Mutating a minibinder against a CHRD domain-containing protein

The target is a CHRD domain-containing protein from Virgisporangium.

Target sequence: MSSVRRVLLTFALGTALGAGPAIAAPAMAKPWDDDRDHDRSTSLAAVLSGRGVVDEDRDTNGWGTVSLQVRPDRGQVCFTYFVRGVEDPENINVYVGRRGDPNSDADIVAELRDSGSWGSGCRQVGPRTAWAMVRSPGRYNVQVDGEDGAIRGQLRWNDQDHDW

Starting binder sequence: DDLVKKFFKSIYKLIKKAKSPKDAKKAVKESWSHFKPILKRNGKEDLIDTVENTLKEILKMLLR

Co-folded model of the target and the binder:
């Protein structure tokens, strides 16, 4: 076991702890950055517009961008989104669905909503789903639902690695 | 995330007030250089790449 962050395995159930009822196991959750050794990650992105929307009202004036960092060994997707021209954006979701496939609630992989037209965060999707997204990003889309219609785009690998 | 939300609010204002695309890009890059360490200190390193990639795209879309 790697050192500091993994000490919780020994103390995960333990209240066998010292001074103060500081729950040693939870309080020691991140002693150092050992989980970086398993931190393979892939950048994905989508550009969103009304043209991508299937079988729903589309927003002809809205656009957006979503950037993802997927860490399959953690089952994690971190995201930032920026949306303009969409009235009262409410739902921002990653769906399993290829270009042309209708979206449904059963297809939701991750809910990205943070409030407003821009936001960021991380979500747990599980390692199997995270690997599937990395291997086949074009099978997934991001859709933003607003009052006047939706915008949508397929995920792709984002290989931008140069200075800007 | 409230830190990133406030940051993008300031970025949008910087872009809107800039005299030229060159000035906007310079201001955004400078602001990012100060904000990136703030993300690290607040345990939000996992968001850094997604924020930077989004800034690049915002500049492409808003400054063409």

Every structure and outcome here comes from computational prediction, not from an assay.

1. What happens when the binder has glutamate in place of Asp1, tyrosine in place of Phe8 and phenylalanine in place of Leu55? In the starting binder, the first parent sequence, Asp1 hydrogen-bonds to target Asp114 and Ser120, Phe8 rests on target Thr80 and Trp118, and Leu55 meets target Trp164. The calculation strongly disfavors this variant. No reliable binding arrangement emerges, perhaps because the larger side chains crowd the interface.

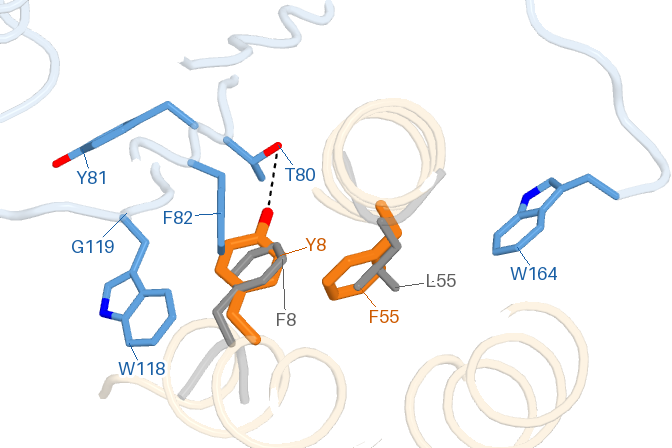
Tyrosine in place of Phe8 and phenylalanine in place of Leu55 appear with old side chains gray, new ones orange, and target residues, including Thr80, Trp118 and Trp164, blue. These views use one predicted model apiece and draw its polar contacts as dashes; the text goes by what most predictions agree on, which may be fewer bonds.

2. What about histidine in place of Asp46, alanine in place of Glu52 and phenylalanine in place of Met61? Asp46 forms a salt bridge with target Arg74, Glu52 hydrogen-bonds to target Trp164, and Met61 touches target Trp63. The result is essentially unchanged, so the parent sequence stays. His46 meets target Cys122 and Phe61 keeps the methionine's contact. New links, including binder Glu57 to target Arg156, may offset the lost polar bonds.

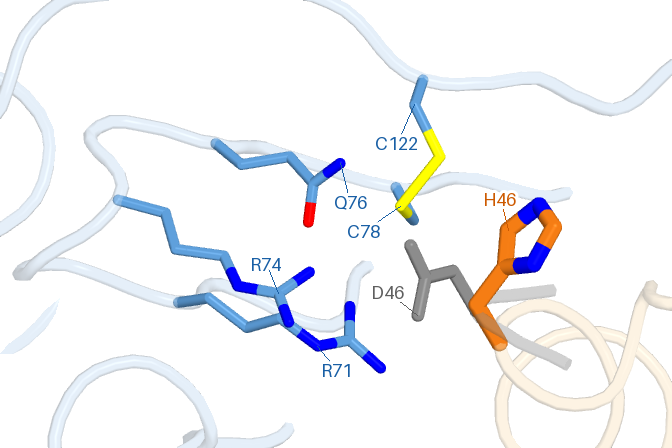
Histidine in place of Asp46 is shown with target Arg71, Arg74 and Cys122.

3. How does the binder fare with glycine in place of Asp1, isoleucine in place of Tyr12 and glutamate in place of Leu47? On the target, the old residues contact Asp114, Arg84 and the Ser120–Gly121 stretch, respectively. The calculation has no clear preference. Ile12 settles against target Phe82, while Glu47 keeps leucine's contacts and hydrogen-bonds to target Ser120, suggesting that this spot can accept a polar group.

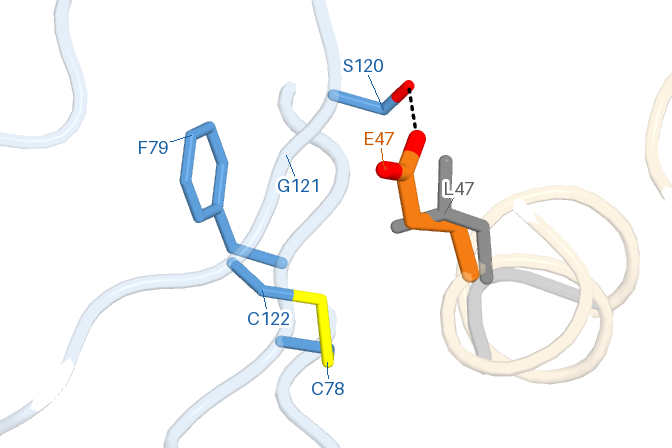
Glutamate in place of Leu47 is shown with target Ser120 and Gly121.

4. What follows from arginine in place of Leu47, histidine in place of Leu59 and phenylalanine in place of Met61? The originals lie against target Ser120 and Gly121, Trp164, and Trp63, respectively. This variant is disfavored. Arg47 hydrogen-bonds to target Ser120, but His59 has no stable partner. Losing leucine's nonpolar contact with target Trp164 is one plausible cost.

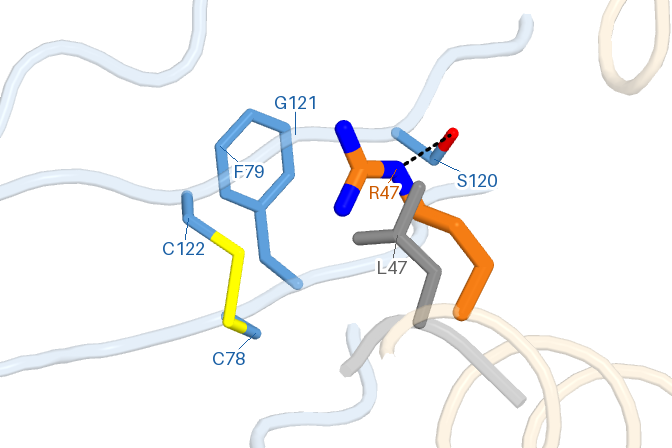
Arginine in place of Leu47 appears with target Ser120 and Gly121.

5. What about phenylalanine in place of Leu47, asparagine in place of Asp49 and glutamate in place of Thr50? Leu47 touches target Ser120, and Asp49 target Gln69. Thr50 nestles among target Ser67, Leu68, Gln69, Phe79 and Thr80, hydrogen-bonding to the last. The combination is heavily disfavored by the calculation, which cannot place the binder with confidence. A long, charged glutamate probably fits poorly in threonine's tight niche.

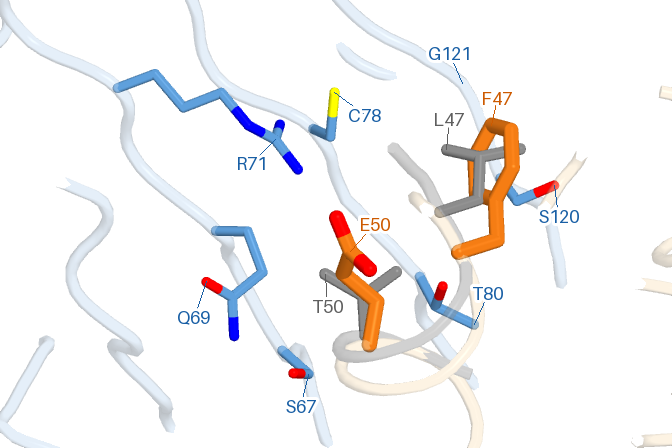
Glutamate in place of Thr50 and phenylalanine in place of Leu47 appear with target Ser67, Thr80 and Ser120.

6. What is the effect of arginine in place of Lys25, glutamine in place of Asp46 and valine in place of Glu57? Lys25 touches target Trp164, Asp46 bonds with target Arg71, Arg74 and Gln76, and Glu57 meets target Thr65. Variant and parent sequence come out about even. Arg25 makes no lasting contact, Gln46 lies against target Cys78 and Cys122, and Val57 still reaches target Thr65. Neither acidic charge seems essential.

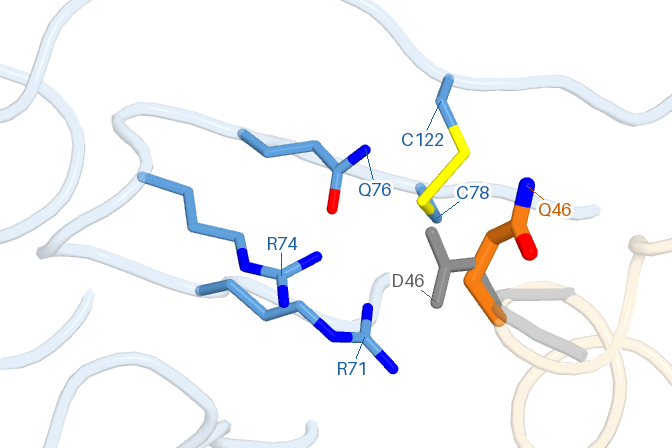
Glutamine in place of Asp46 is drawn with target Arg74, Cys78 and Cys122.

7. How about histidine in place of Phe8, tyrosine in place of Lys29 and lysine in place of Glu45? Phe8 covers target Thr80 and Trp118, Lys29 hydrogen-bonds to the backbone of target Trp164, and Glu45 has no regular partner. These mutations are strongly disfavored. His8 loses target Thr80, Tyr29 touches target Trp164 without the hydrogen bond, and Lys45 only grazes target Asp35. The smaller, more polar histidine may fill phenylalanine's space poorly.

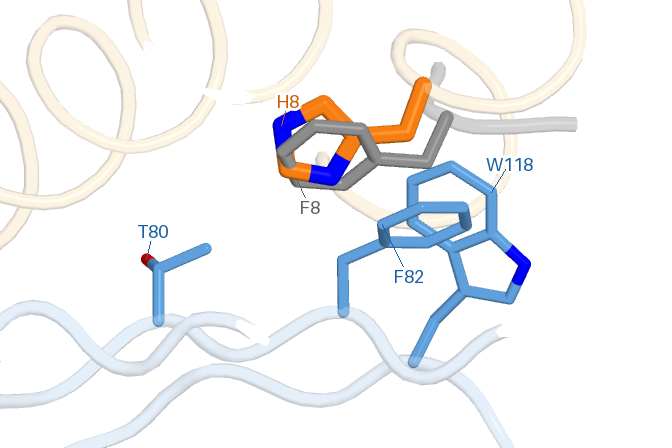
Histidine in place of Phe8 is shown with target Thr80, Phe82 and Trp118.

8. What comes of alanine in place of Glu45, valine in place of Thr54 and glutamine in place of Leu55? Glu45 makes no lasting contact, Thr54 hydrogen-bonds to target Ser67, and Leu55 leans on target Trp164. The calculation disfavors the variant by a wide margin. Val54 touches target Thr65 and Thr80 but lacks a hydroxyl, while Gln55 sets a polar amide against target Trp164. Either could be costly.

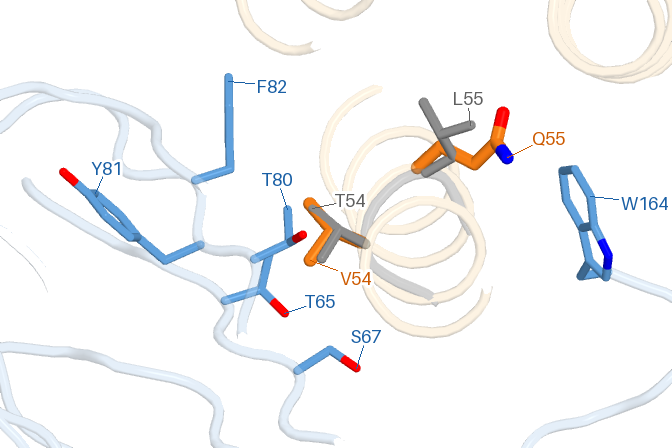
Valine in place of Thr54 and glutamine in place of Leu55 appear with target Ser67, Thr80 and Trp164.

9. What about proline in place of Asp1, asparagine in place of Glu52 and phenylalanine in place of Leu55? Asp1 bonds with target Asp114 and Ser120, and the other two contact target Trp164. This set is sharply disfavored. Pro1 disengages, although Asn52 and Phe55 retain the tryptophan contact. Since every variant altering Leu55 fares badly, leucine's shape may matter, but none isolates it.

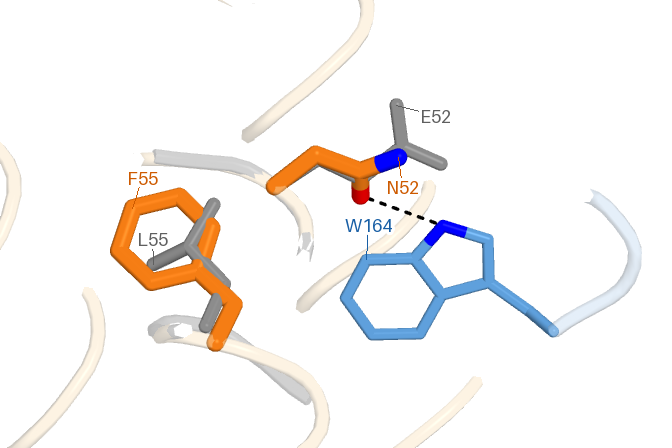
Asparagine in place of Glu52 and phenylalanine in place of Leu55 are drawn with target Trp164.

10. What happens with serine in place of Asp1, glutamine in place of Asp46 and valine in place of Glu57? The three acids contact target Asp114, Arg74 and Thr65, respectively. Neither sequence is clearly favored. Ser1 keeps a backbone hydrogen bond to target Asp114, which gains a salt bridge from binder Lys5. Gln46 and Val57 behave as in variant 6, again suggesting dispensable charges.

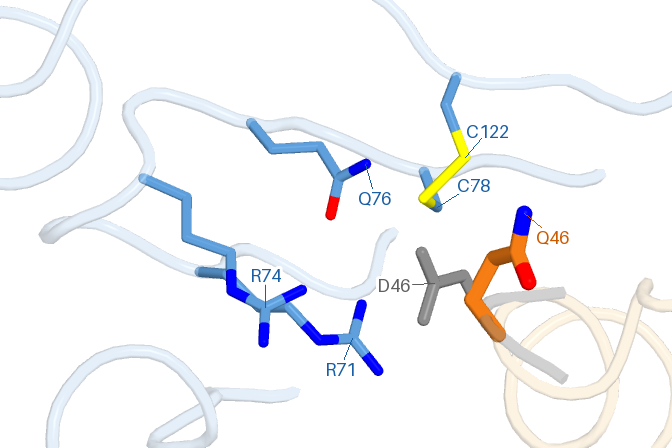
Glutamine in place of Asp46 appears with target Arg71, Cys78 and Cys122.

11. How does the binder respond to serine in place of Asp1, leucine in place of Tyr12 and threonine in place of Val51? Asp1 bonds with target Asp114 and Tyr12 with target Arg84, while Val51 just brushes target Thr80. The calculation sees little difference. Leu12 meets target Phe82 and Trp118, and Thr51 hydrogen-bonds to target Thr80. Binder Asp46 loses target Arg71 and Gln76, possibly cancelling those gains.

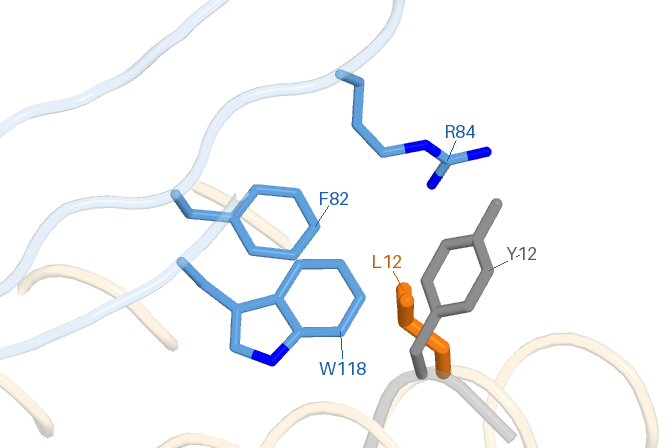
Leucine in place of Tyr12 is shown with target Phe82, Arg84 and Trp118.

12. What about leucine in place of Glu45, lysine in place of Glu52 and valine in place of Lys56? Glu45 lacks a regular partner; the other two flank target Trp164, with Glu52 hydrogen-bonding to it. The outcome hardly moves. Lys52 and Val56 both still touch the tryptophan, so contact here seems to matter more than charge.

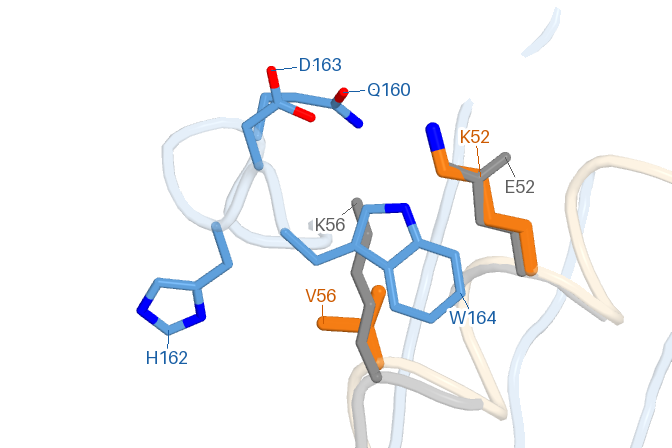
Valine in place of Lys56 and lysine in place of Glu52 appear with target His162 and Trp164.

13. What results from phenylalanine in place of Thr50, tyrosine in place of Glu57 and valine in place of Leu59? Thr50 sits between target Ser67 and Thr80, Glu57 touches target Thr65, and Leu59 target Trp164. The variant is strongly disfavored, and no dependable complex is predicted. As in variant 5, overfilling the niche at binder position 50 is a likely cause.

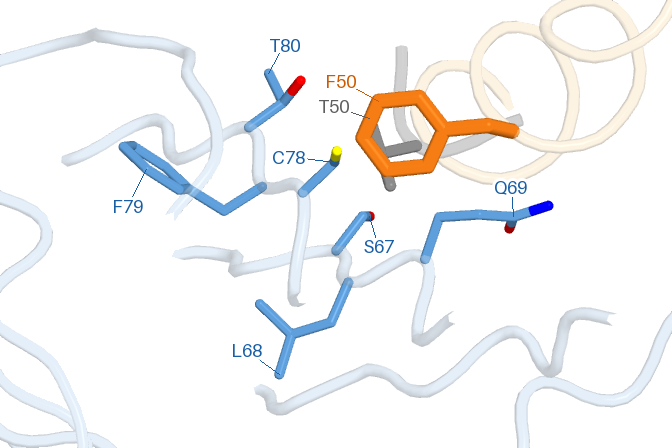
Phenylalanine in place of Thr50 is drawn with target Ser67, Gln69 and Thr80.

14. How about arginine in place of Lys9, tyrosine in place of Leu47 and valine in place of Ile58? Lys9 scarcely reaches target Trp118, Leu47 lies on target Ser120 and Gly121, and Ile58 meets target Phe82. This variant is favored by the calculation and becomes the parent sequence. Arg9 now rests against target Trp118, while Tyr47 and Val58 keep their predecessors' partners. Arginine's flat, cationic end suits aromatic rings and may contribute, though the mutations cannot be separated.

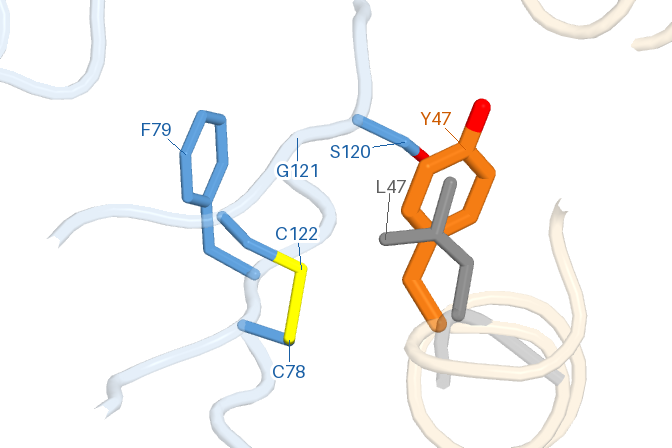
Tyrosine in place of Leu47 is shown with target Ser120 and Gly121.

15. What follows from leucine in place of Tyr47, threonine in place of Val51 and alanine in place of Val58? Tyr47 covers target Ser120 and Gly121, Val51 now has a backbone hydrogen bond to target Thr80, and Val58 touches target Phe82. The calculation favors this variant, and all three mutations join Arg9 in the parent sequence. Leu47 and Ala58 keep the same partners, and Thr51 adds a side-chain hydrogen bond to target Thr80. That bond may help, but variant 11 has it without a net gain, so context probably matters.

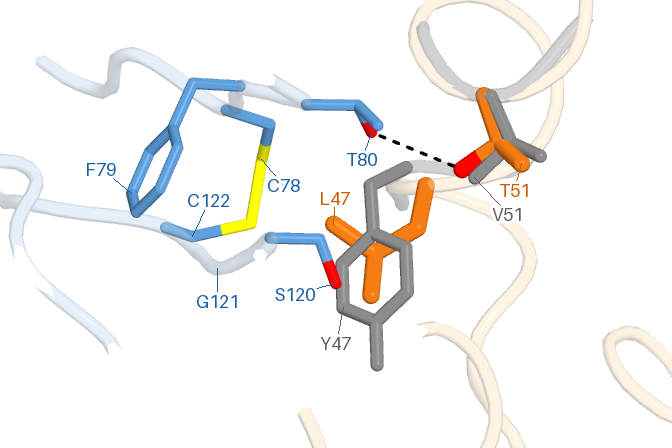
Leucine in place of Tyr47 and threonine in place of Val51 appear with target Thr80, Ser120 and Gly121.

16. What about tyrosine in place of Leu47, glutamate in place of Asp49 and valine in place of Ala58? Leu47 contacts target Ser120 and Gly121, Asp49 grazes target Gln69, and Ala58 meets target Phe82. The combination is disfavored. Glu49 hydrogen-bonds to target Gln69 and Tyr47 extends to target Cys122, but binder Arg9 leaves target Trp118 and binder Asp46 loses its salt bridge to target Arg74. The extra bulk may shift the fit.

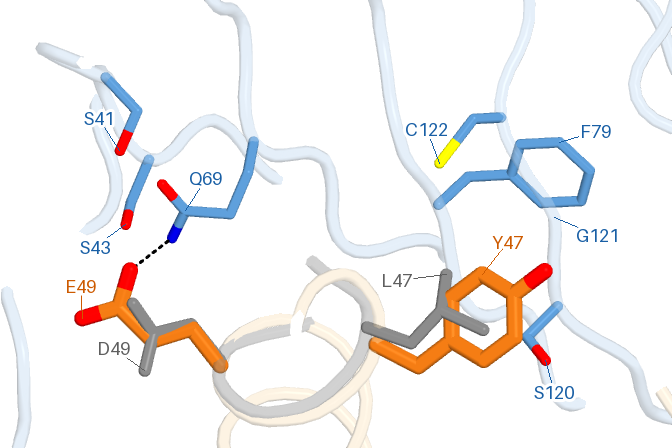
Tyrosine in place of Leu47 and glutamate in place of Asp49 are drawn with target Gln69, Ser120 and Cys122.

17. What happens with serine in place of Asp1, leucine in place of Tyr12 and arginine in place of Lys25? Asp1 bonds with target Asp114 and Ser120, Tyr12 spans target Phe82, Arg84 and Trp118, and Lys25 skims target Trp164. The calculation is roughly indifferent, and the parent sequence stays. Ser1 preserves the backbone bonds and Leu12 the packing, which may suffice. Binder Arg9 and Asp46 lose the same contacts as in variant 16, so those losses alone do not explain that result.

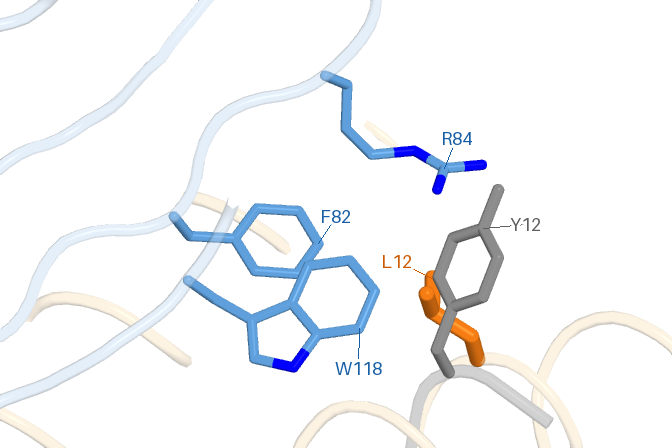
Leucine in place of Tyr12 appears with target Phe82, Arg84 and Trp118.

18. What is the effect of tyrosine in place of Leu47, glutamate in place of Asp49 and valine in place of Thr54? Leu47 rests on target Ser120 and Gly121, Asp49 brushes target Gln69, and Thr54 hydrogen-bonds to target Ser67 and Thr80. The calculation disfavors these mutations. Val54 packs widely but cannot make threonine's side-chain hydrogen bonds. That may hurt, although the Tyr47 and Glu49 pair shared with variant 16 could also be responsible.

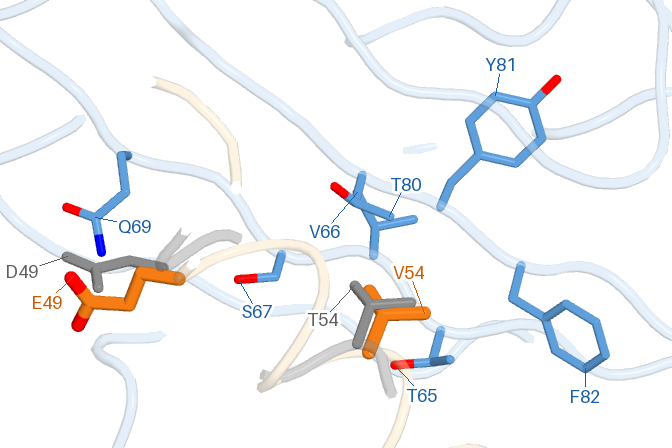
Valine in place of Thr54 and glutamate in place of Asp49 appear with target Ser67, Gln69 and Thr80.

19. How does the binder fare with isoleucine in place of Tyr12, serine in place of Leu47 and tyrosine in place of Thr54? Tyr12 bonds with target Arg84, Leu47 touches target Ser120 and Gly121, and Thr54 is tucked against target Thr80, Tyr81 and Phe82. The variant is heavily disfavored, leaving the binder's placement uncertain. Tyrosine is probably too large for threonine's space.

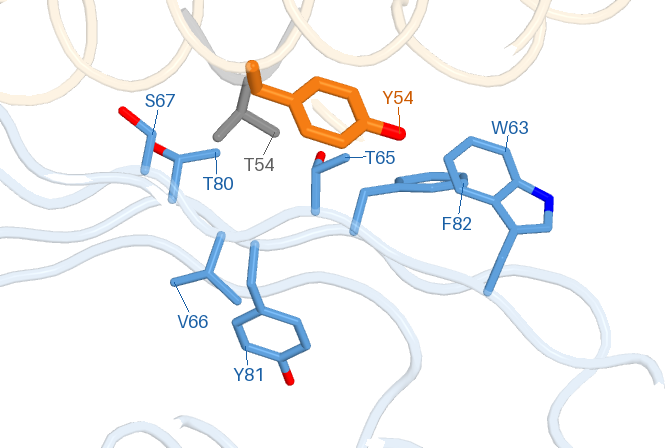
Tyrosine in place of Thr54 is shown with target Ser67, Thr80 and Phe82.

The best design overall is variant 15, which the calculation strongly favors over the start. It carries arginine in place of Lys9, threonine in place of Val51 and alanine in place of Ile58.

Final binder sequence: DDLVKKFFRSIYKLIKKAKSPKDAKKAVKESWSHFKPILKRNGKEDLIDTTENTLKEALKMLLR

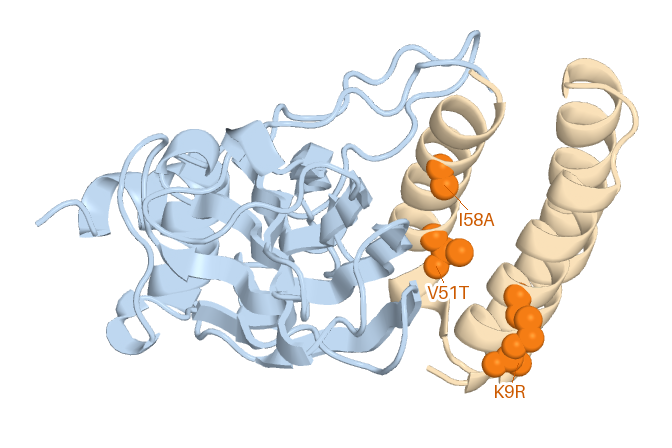
The whole final complex is shown with the target pale blue, the binder pale orange, and side chains that differ from the start as orange spheres.

What does this target want from a binder? The predictions favor small, hydroxyl-bearing side chains in the middle of the third helix, where binder Thr50, Thr51 and Thr54 hydrogen-bond to the target strands carrying Ser67 and Thr80. Around them, the favored design covers the target's aromatic rings. Binder Phe8, Arg9 and Tyr12 meet target Trp118, binder Leu55 and Leu59 join the second helix around target Trp164, and a small Ala58 is enough against target Phe82.

The predictions tolerate several side chains at binder positions 1, 12, 46, 52 and 57, even at the cost of a hydrogen bond or salt bridge, while position 47 gives mixed results. They disfavor variants that put a bulky or charged residue at binder position 50, replace Thr54 with valine or tyrosine, replace Phe8, Leu55 or Leu59, or pair Tyr47 with Glu49. Because the mutations always come in groups, each of these preferences is an inference about predicted binding.